# Substitutions in a nanobody against an ArsR/SmtB transcription factor

The target, an ArsR/SmtB family transcription factor from Spirosoma sp. KNUC1025: MTDLTIDRVAEVLEAMAHPMRVRILATLAGKHHMTLGTLEQQLEISFPVLSSHLAQLKDQNILTSEYQGNEVCYSLADASLQKVASLLRAKYC

The starting binder, a 113-residue nanobody: EVQLVESGGGVVQPGGSLRLSCVASRITFPILVWAWYRQTPGNQRDWLATINNKGEAGYADSVKGRFTVSRDNAKNTVYLQMNSLRPEDTALYYCRDLATDYWGQGTLVTVSS

The site spans target helices carrying Glu40, Phe47, Lys58 and Asp59, and strands carrying Ser65, Tyr67 and Val72. Numbering is sequential along each chain, not by an antibody scheme. All structures and outcomes here are computed estimates, not measurements.

## A99V

Q: How does A99V rate as a change to binding?

A: Beneficial, by prediction, and it is kept. In CDR3, valine retains alanine's backbone hydrogen bond to target Ser65 and its packing against Tyr67 and Val72. It also reaches target Ser65 and Glu66, probably covering the strand better, although binder Val33 and Asp97 lose some packing.

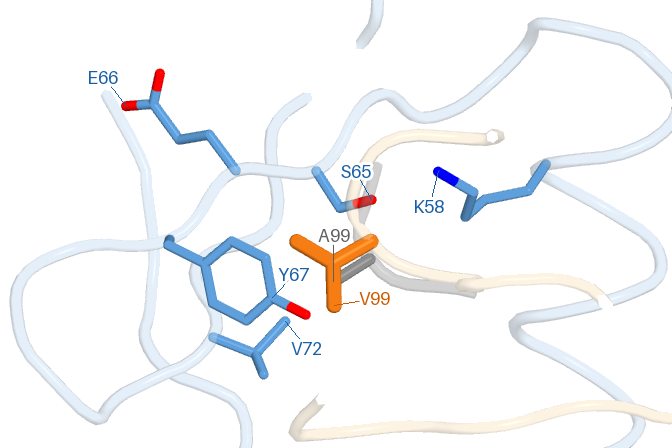
A99V beside target Ser65, Glu66, Tyr67 and Val72, with the old side chain gray, the new orange and target residues blue. Here and below, any dashes link polar atoms that lie close in one sampled model; the text goes by what most predictions agree on, which may be fewer bonds.

## L32P/D97E

Q: Does L32P/D97E help or hurt?

A: It is predicted to hurt and is dropped. In CDR1, Pro32 loses leucine's backbone hydrogen bond to target Tyr67 and its contacts with Asn70 and Glu71. Binder Glu97 still hydrogen-bonds to that tyrosine. Proline's lack of a backbone NH is a plausible cause, but neither substitution is tested alone.

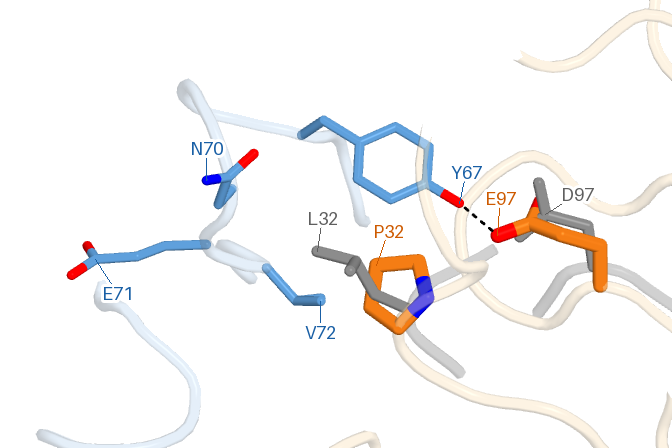
L32P/D97E with target Tyr67, Asn70, Glu71 and Val72.

## T50S/G58E

Q: Is T50S/G58E a gain, a loss or neutral?

A: A large predicted loss, so it is discarded. In CDR2, Thr50 rests against target Phe47 and Ser51, while binder Gly58 grazes target Pro48 and Ser51. The variant cannot be placed reliably on the target, leaving no contacts to explain the loss.

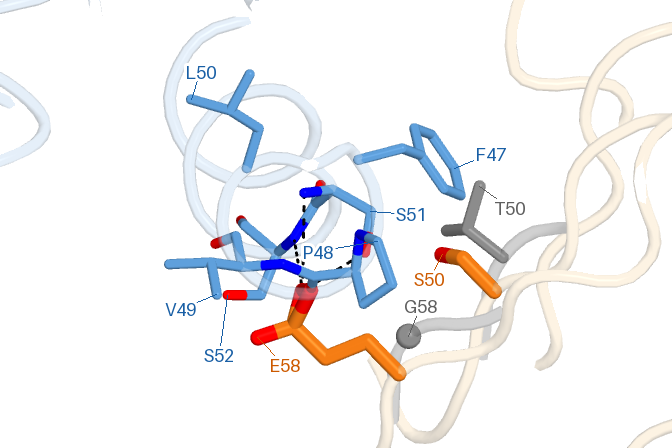
T50S/G58E with the target stretch from Phe47 to Ser52.

## N52R

Q: How does N52R rate?

A: Beneficial in the model, and it joins A99V. Binder Asn52 touches only target Phe47. Arginine keeps that contact, reaches target Leu36 and forms a salt bridge with Glu40, so its length and positive charge appear to suit this patch.

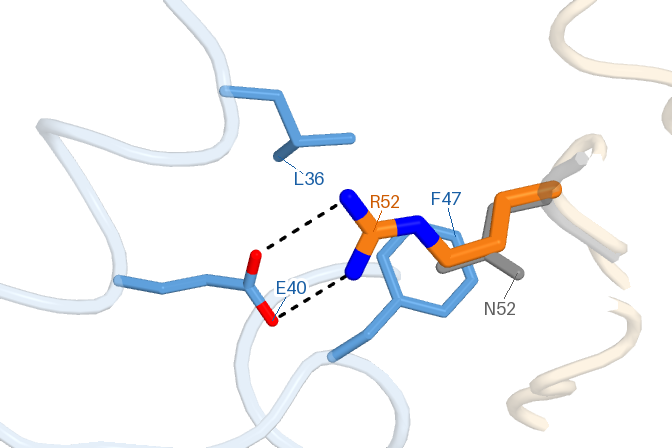
N52R with target Leu36, Glu40 and Phe47.

## F29R

Q: Does F29R help or hurt?

A: It is predicted to help and is carried forward. In the best design so far, CDR1's Phe29 only brushes target Gly69 and Asn70. Arginine lies against target Tyr67 and hydrogen-bonds to the Gly69 backbone, apparently outweighing the loss of binder Asp97's hydrogen bond to that tyrosine.

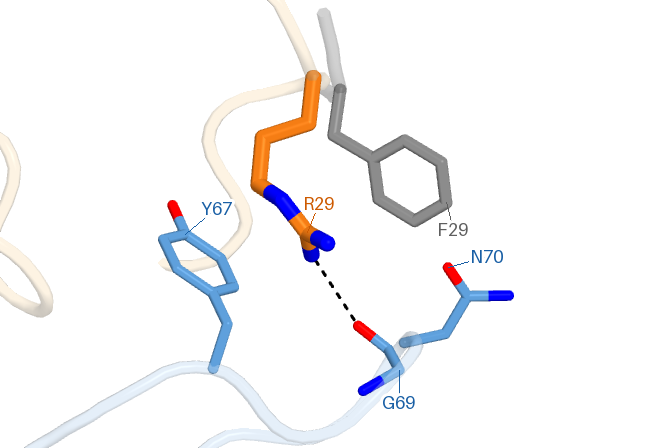
F29R with target Tyr67, Gly69 and Asn70.

## R29E/D97R

Q: Is R29E/D97R a gain, a loss or neutral?

A: A large computed loss, and it is not kept. It replaces binder Arg29, which engages target Tyr67 and Gly69, and Asp97, which hardly meets the target. No dependable bound structure emerges. Glutamate cannot donate arginine's hydrogen bond, but either charge reversal could be responsible.

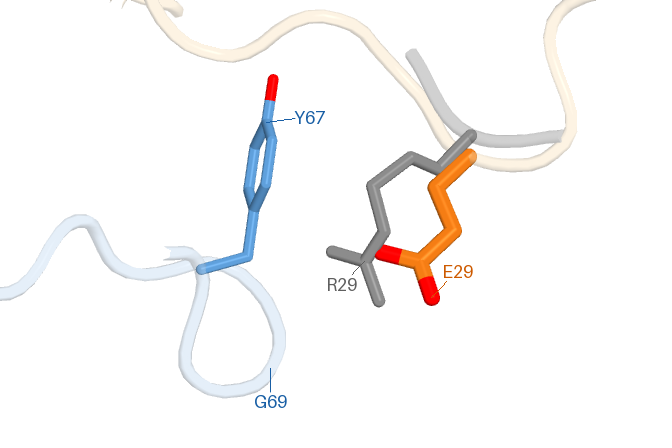
R29E laid onto the earlier design's pose, with target Tyr67 and Gly69.

## R96E

Q: How does R96E rate?

A: Very harmful, by prediction, so Arg96 stays. This CDR3 arginine forms a salt bridge with target Asp59, despite lying near the positive Lys58. Glutamate makes no lasting contact, and binder Tyr37 stops packing against Asp59. Pairing with that target acid seems to matter more than avoiding the lysine.

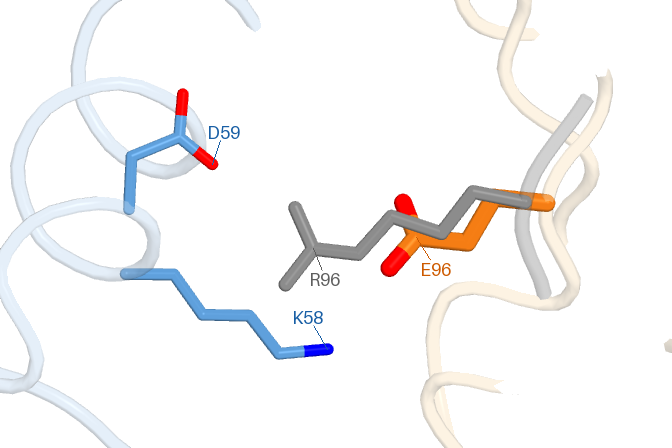
R96E with target Lys58 and Asp59.

## R52N

Q: Does R52N help or hurt?

A: It hurts in the model, and Arg52 remains. Returning to asparagine preserves contact with target Phe47 but gives up Leu36 and the Glu40 salt bridge, supporting the earlier reading of N52R. Binder Leu98 also loses a backbone hydrogen bond to target Ser65.

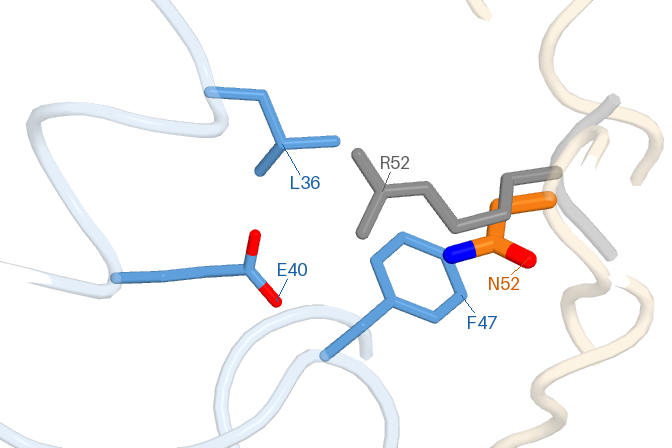
R52N with target Leu36, Glu40 and Phe47.

## V99T

Q: Is V99T a gain, a loss or neutral?

A: Neutral, by prediction, and Val99 stays. Threonine makes the same backbone hydrogen bond to target Ser65 and the same contacts with Glu66, Tyr67 and Val72. The shared branched shape seems to count more than polarity.

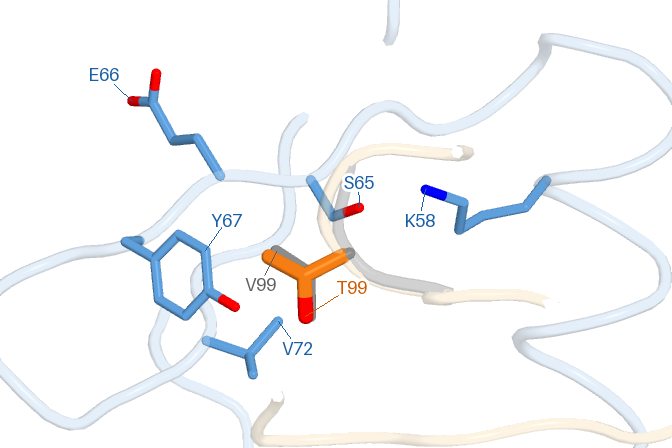
V99T with target Ser65, Glu66, Tyr67 and Val72.

## R29F/E56W

Q: How does R29F/E56W rate?

A: Very harmful in the model, and it is dropped. Binder Phe29 forfeits arginine's contacts with target Tyr67 and Gly69. In CDR2, Trp56 removes a like charge near target Glu40 and still touches Phe47, but adds no partner. Undoing F29R probably contributes, while tryptophan's share is uncertain.

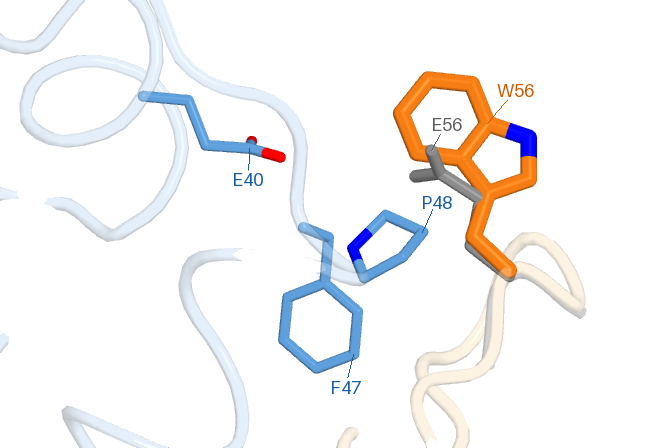
E56W with target Glu40, Phe47 and Pro48.

## L32A

Q: Does L32A help or hurt?

A: Neither, by prediction, so Leu32 is retained. Alanine loses contact with target Asn70, Glu71 and Val72 but keeps both the packing and the backbone hydrogen bond with Tyr67. This suggests that the bond, which proline lacks, matters more than leucine's bulk.

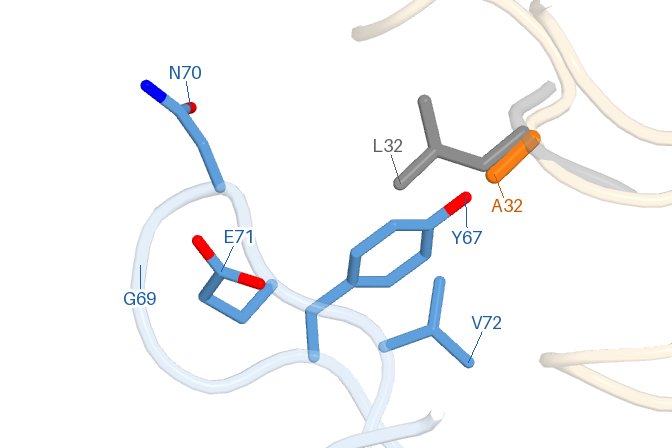
L32A with target Tyr67, Asn70, Glu71 and Val72.

## D97I

Q: Is D97I a gain, a loss or neutral?

A: A large predicted loss, and Asp97 stays. Aspartate only skims target Tyr67, and isoleucine finds no stable partner. Binder Leu32 loses packing, but L32A sheds the same contacts harmlessly, so they do not explain the result. Aspartate may help shape CDR3.

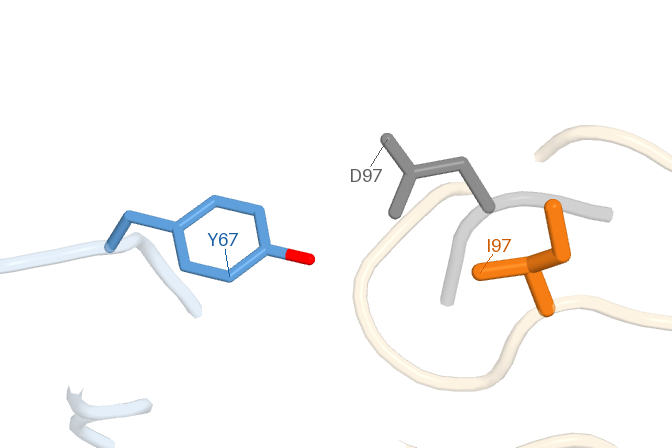
D97I with target Tyr67.

## D101G

Q: How does D101G rate?

A: It is expected to be very harmful and is discarded. Glycine removes CDR3's salt bridge to target Lys58. In the binder framework, Tyr37 also lets go of target Asp59, and Trp47 of target Ala55. The bridge may help seat the nanobody on this helix.

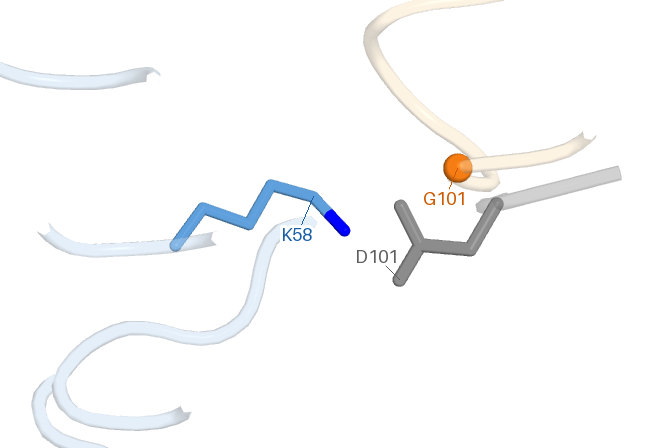
D101G with target Lys58.

## G58N

Q: Does G58N help or hurt?

A: It is predicted to hurt greatly, so binder Gly58 stays. Where glycine makes only glancing contact, asparagine meets target Pro48 and hydrogen-bonds to its backbone. However, binder Trp47, Arg52 and Leu98 lose contacts with target Ala55, Leu36 and Ser65, respectively. Despite some new packing elsewhere, a side chain here may shift the binder unfavorably, which would also fit T50S/G58E.

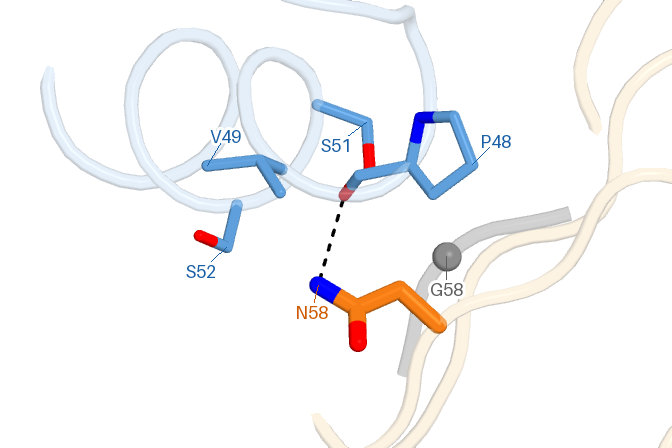
G58N with target Pro48, Val49, Ser51 and Ser52.

## L98F

Q: Is L98F a gain, a loss or neutral?

A: A predicted gain, and it joins A99V/N52R/F29R in the best design so far. Phenylalanine keeps leucine's backbone hydrogen bonds to target Lys58 and Ser65 and adds packing against Ala55 and Lys58. Its broad ring probably covers the helix more fully.

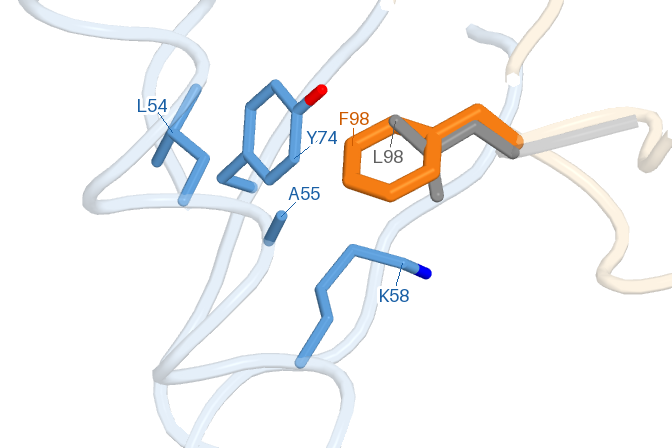
L98F with target Leu54, Ala55, Lys58 and Tyr74.

## E56K

Q: How does E56K rate?

A: Harmful in the model, so Glu56 remains. The glutamate lies near target Glu40, where a positive charge might look attractive. Yet lysine forms no salt bridge and loses contact with target Pro48, keeping only Phe47. Fit may outweigh charge here.

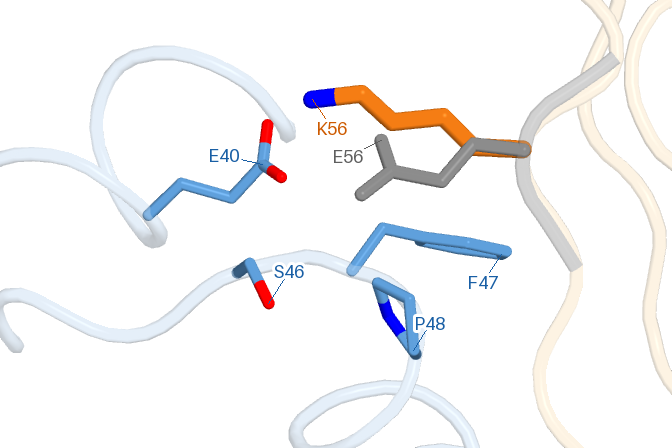
E56K with target Glu40, Phe47 and Pro48.

## L32V

Q: Does L32V help or hurt?

A: Neither, as computed, and it is not adopted. Valine matches leucine's backbone hydrogen bond to target Tyr67 and its packing against Tyr67 and Val72, again suggesting tolerance for smaller side chains.

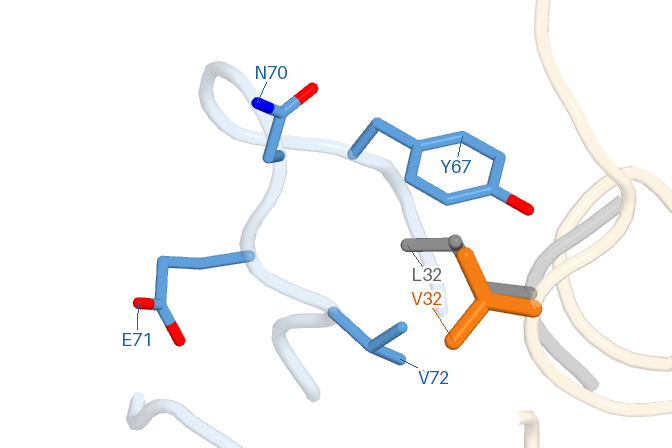
L32V with target Tyr67, Asn70, Glu71 and Val72.

## L32Q/V33I

Q: Is L32Q/V33I a gain, a loss or neutral?

A: A predicted gain, and both substitutions are kept. Binder Gln32 preserves leucine's contacts and adds a hydrogen bond to the backbone of target Asn70. Binder Ile33 settles against target Phe47 and Val72, which valine scarcely reaches. Either or both could account for the gain.

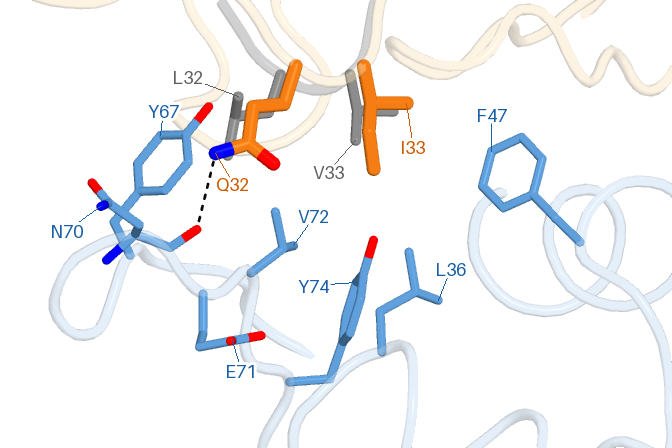
L32Q/V33I with target Phe47, Tyr67, Asn70 and Val72.

## What this target wants

The best design overall carries F29R/L32Q/V33I/N52R/L98F/A99V. It is predicted to be far better than the start, and its interface is modelled with confidence.

Its sequence: EVQLVESGGGVVQPGGSLRLSCVASRITRPIQIWAWYRQTPGNQRDWLATIRNKGEAGYADSVKGRFTVSRDNAKNTVYLQMNSLRPEDTALYYCRDFVTDYWGQGTLVTVSS

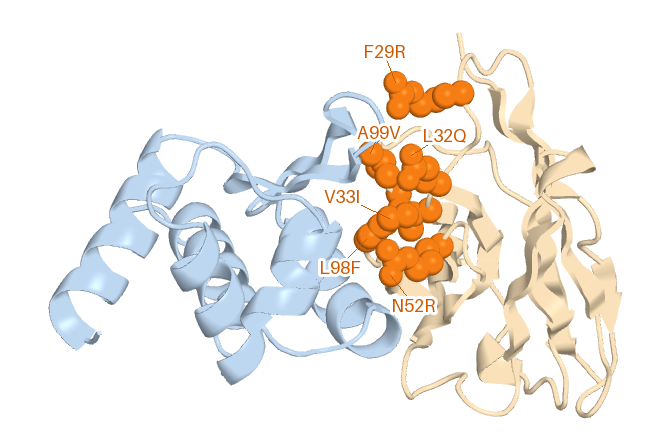
The whole final complex, with the target pale blue, the binder pale orange and side chains that differ from the start as orange spheres.

Along the target's strands and loop, the predictions favor hydrogen bonds to the target backbone from binder Arg29 and possibly Gln32, plus a small branched side chain at 99. Against the helices, they favor an aromatic ring at binder position 98 and perhaps isoleucine at 33. They also favor salt bridges from binder Arg52, Arg96 and Asp101 to target Glu40, Asp59 and Lys58, respectively.

The predictions argue against breaking those bridges, enlarging binder Gly58, or replacing binder Asp97 or Glu56 merely because they look idle or repulsive. Binder position 32 tolerates several side chains, but proline, which loses the backbone hydrogen bond to target Tyr67, is probably best avoided.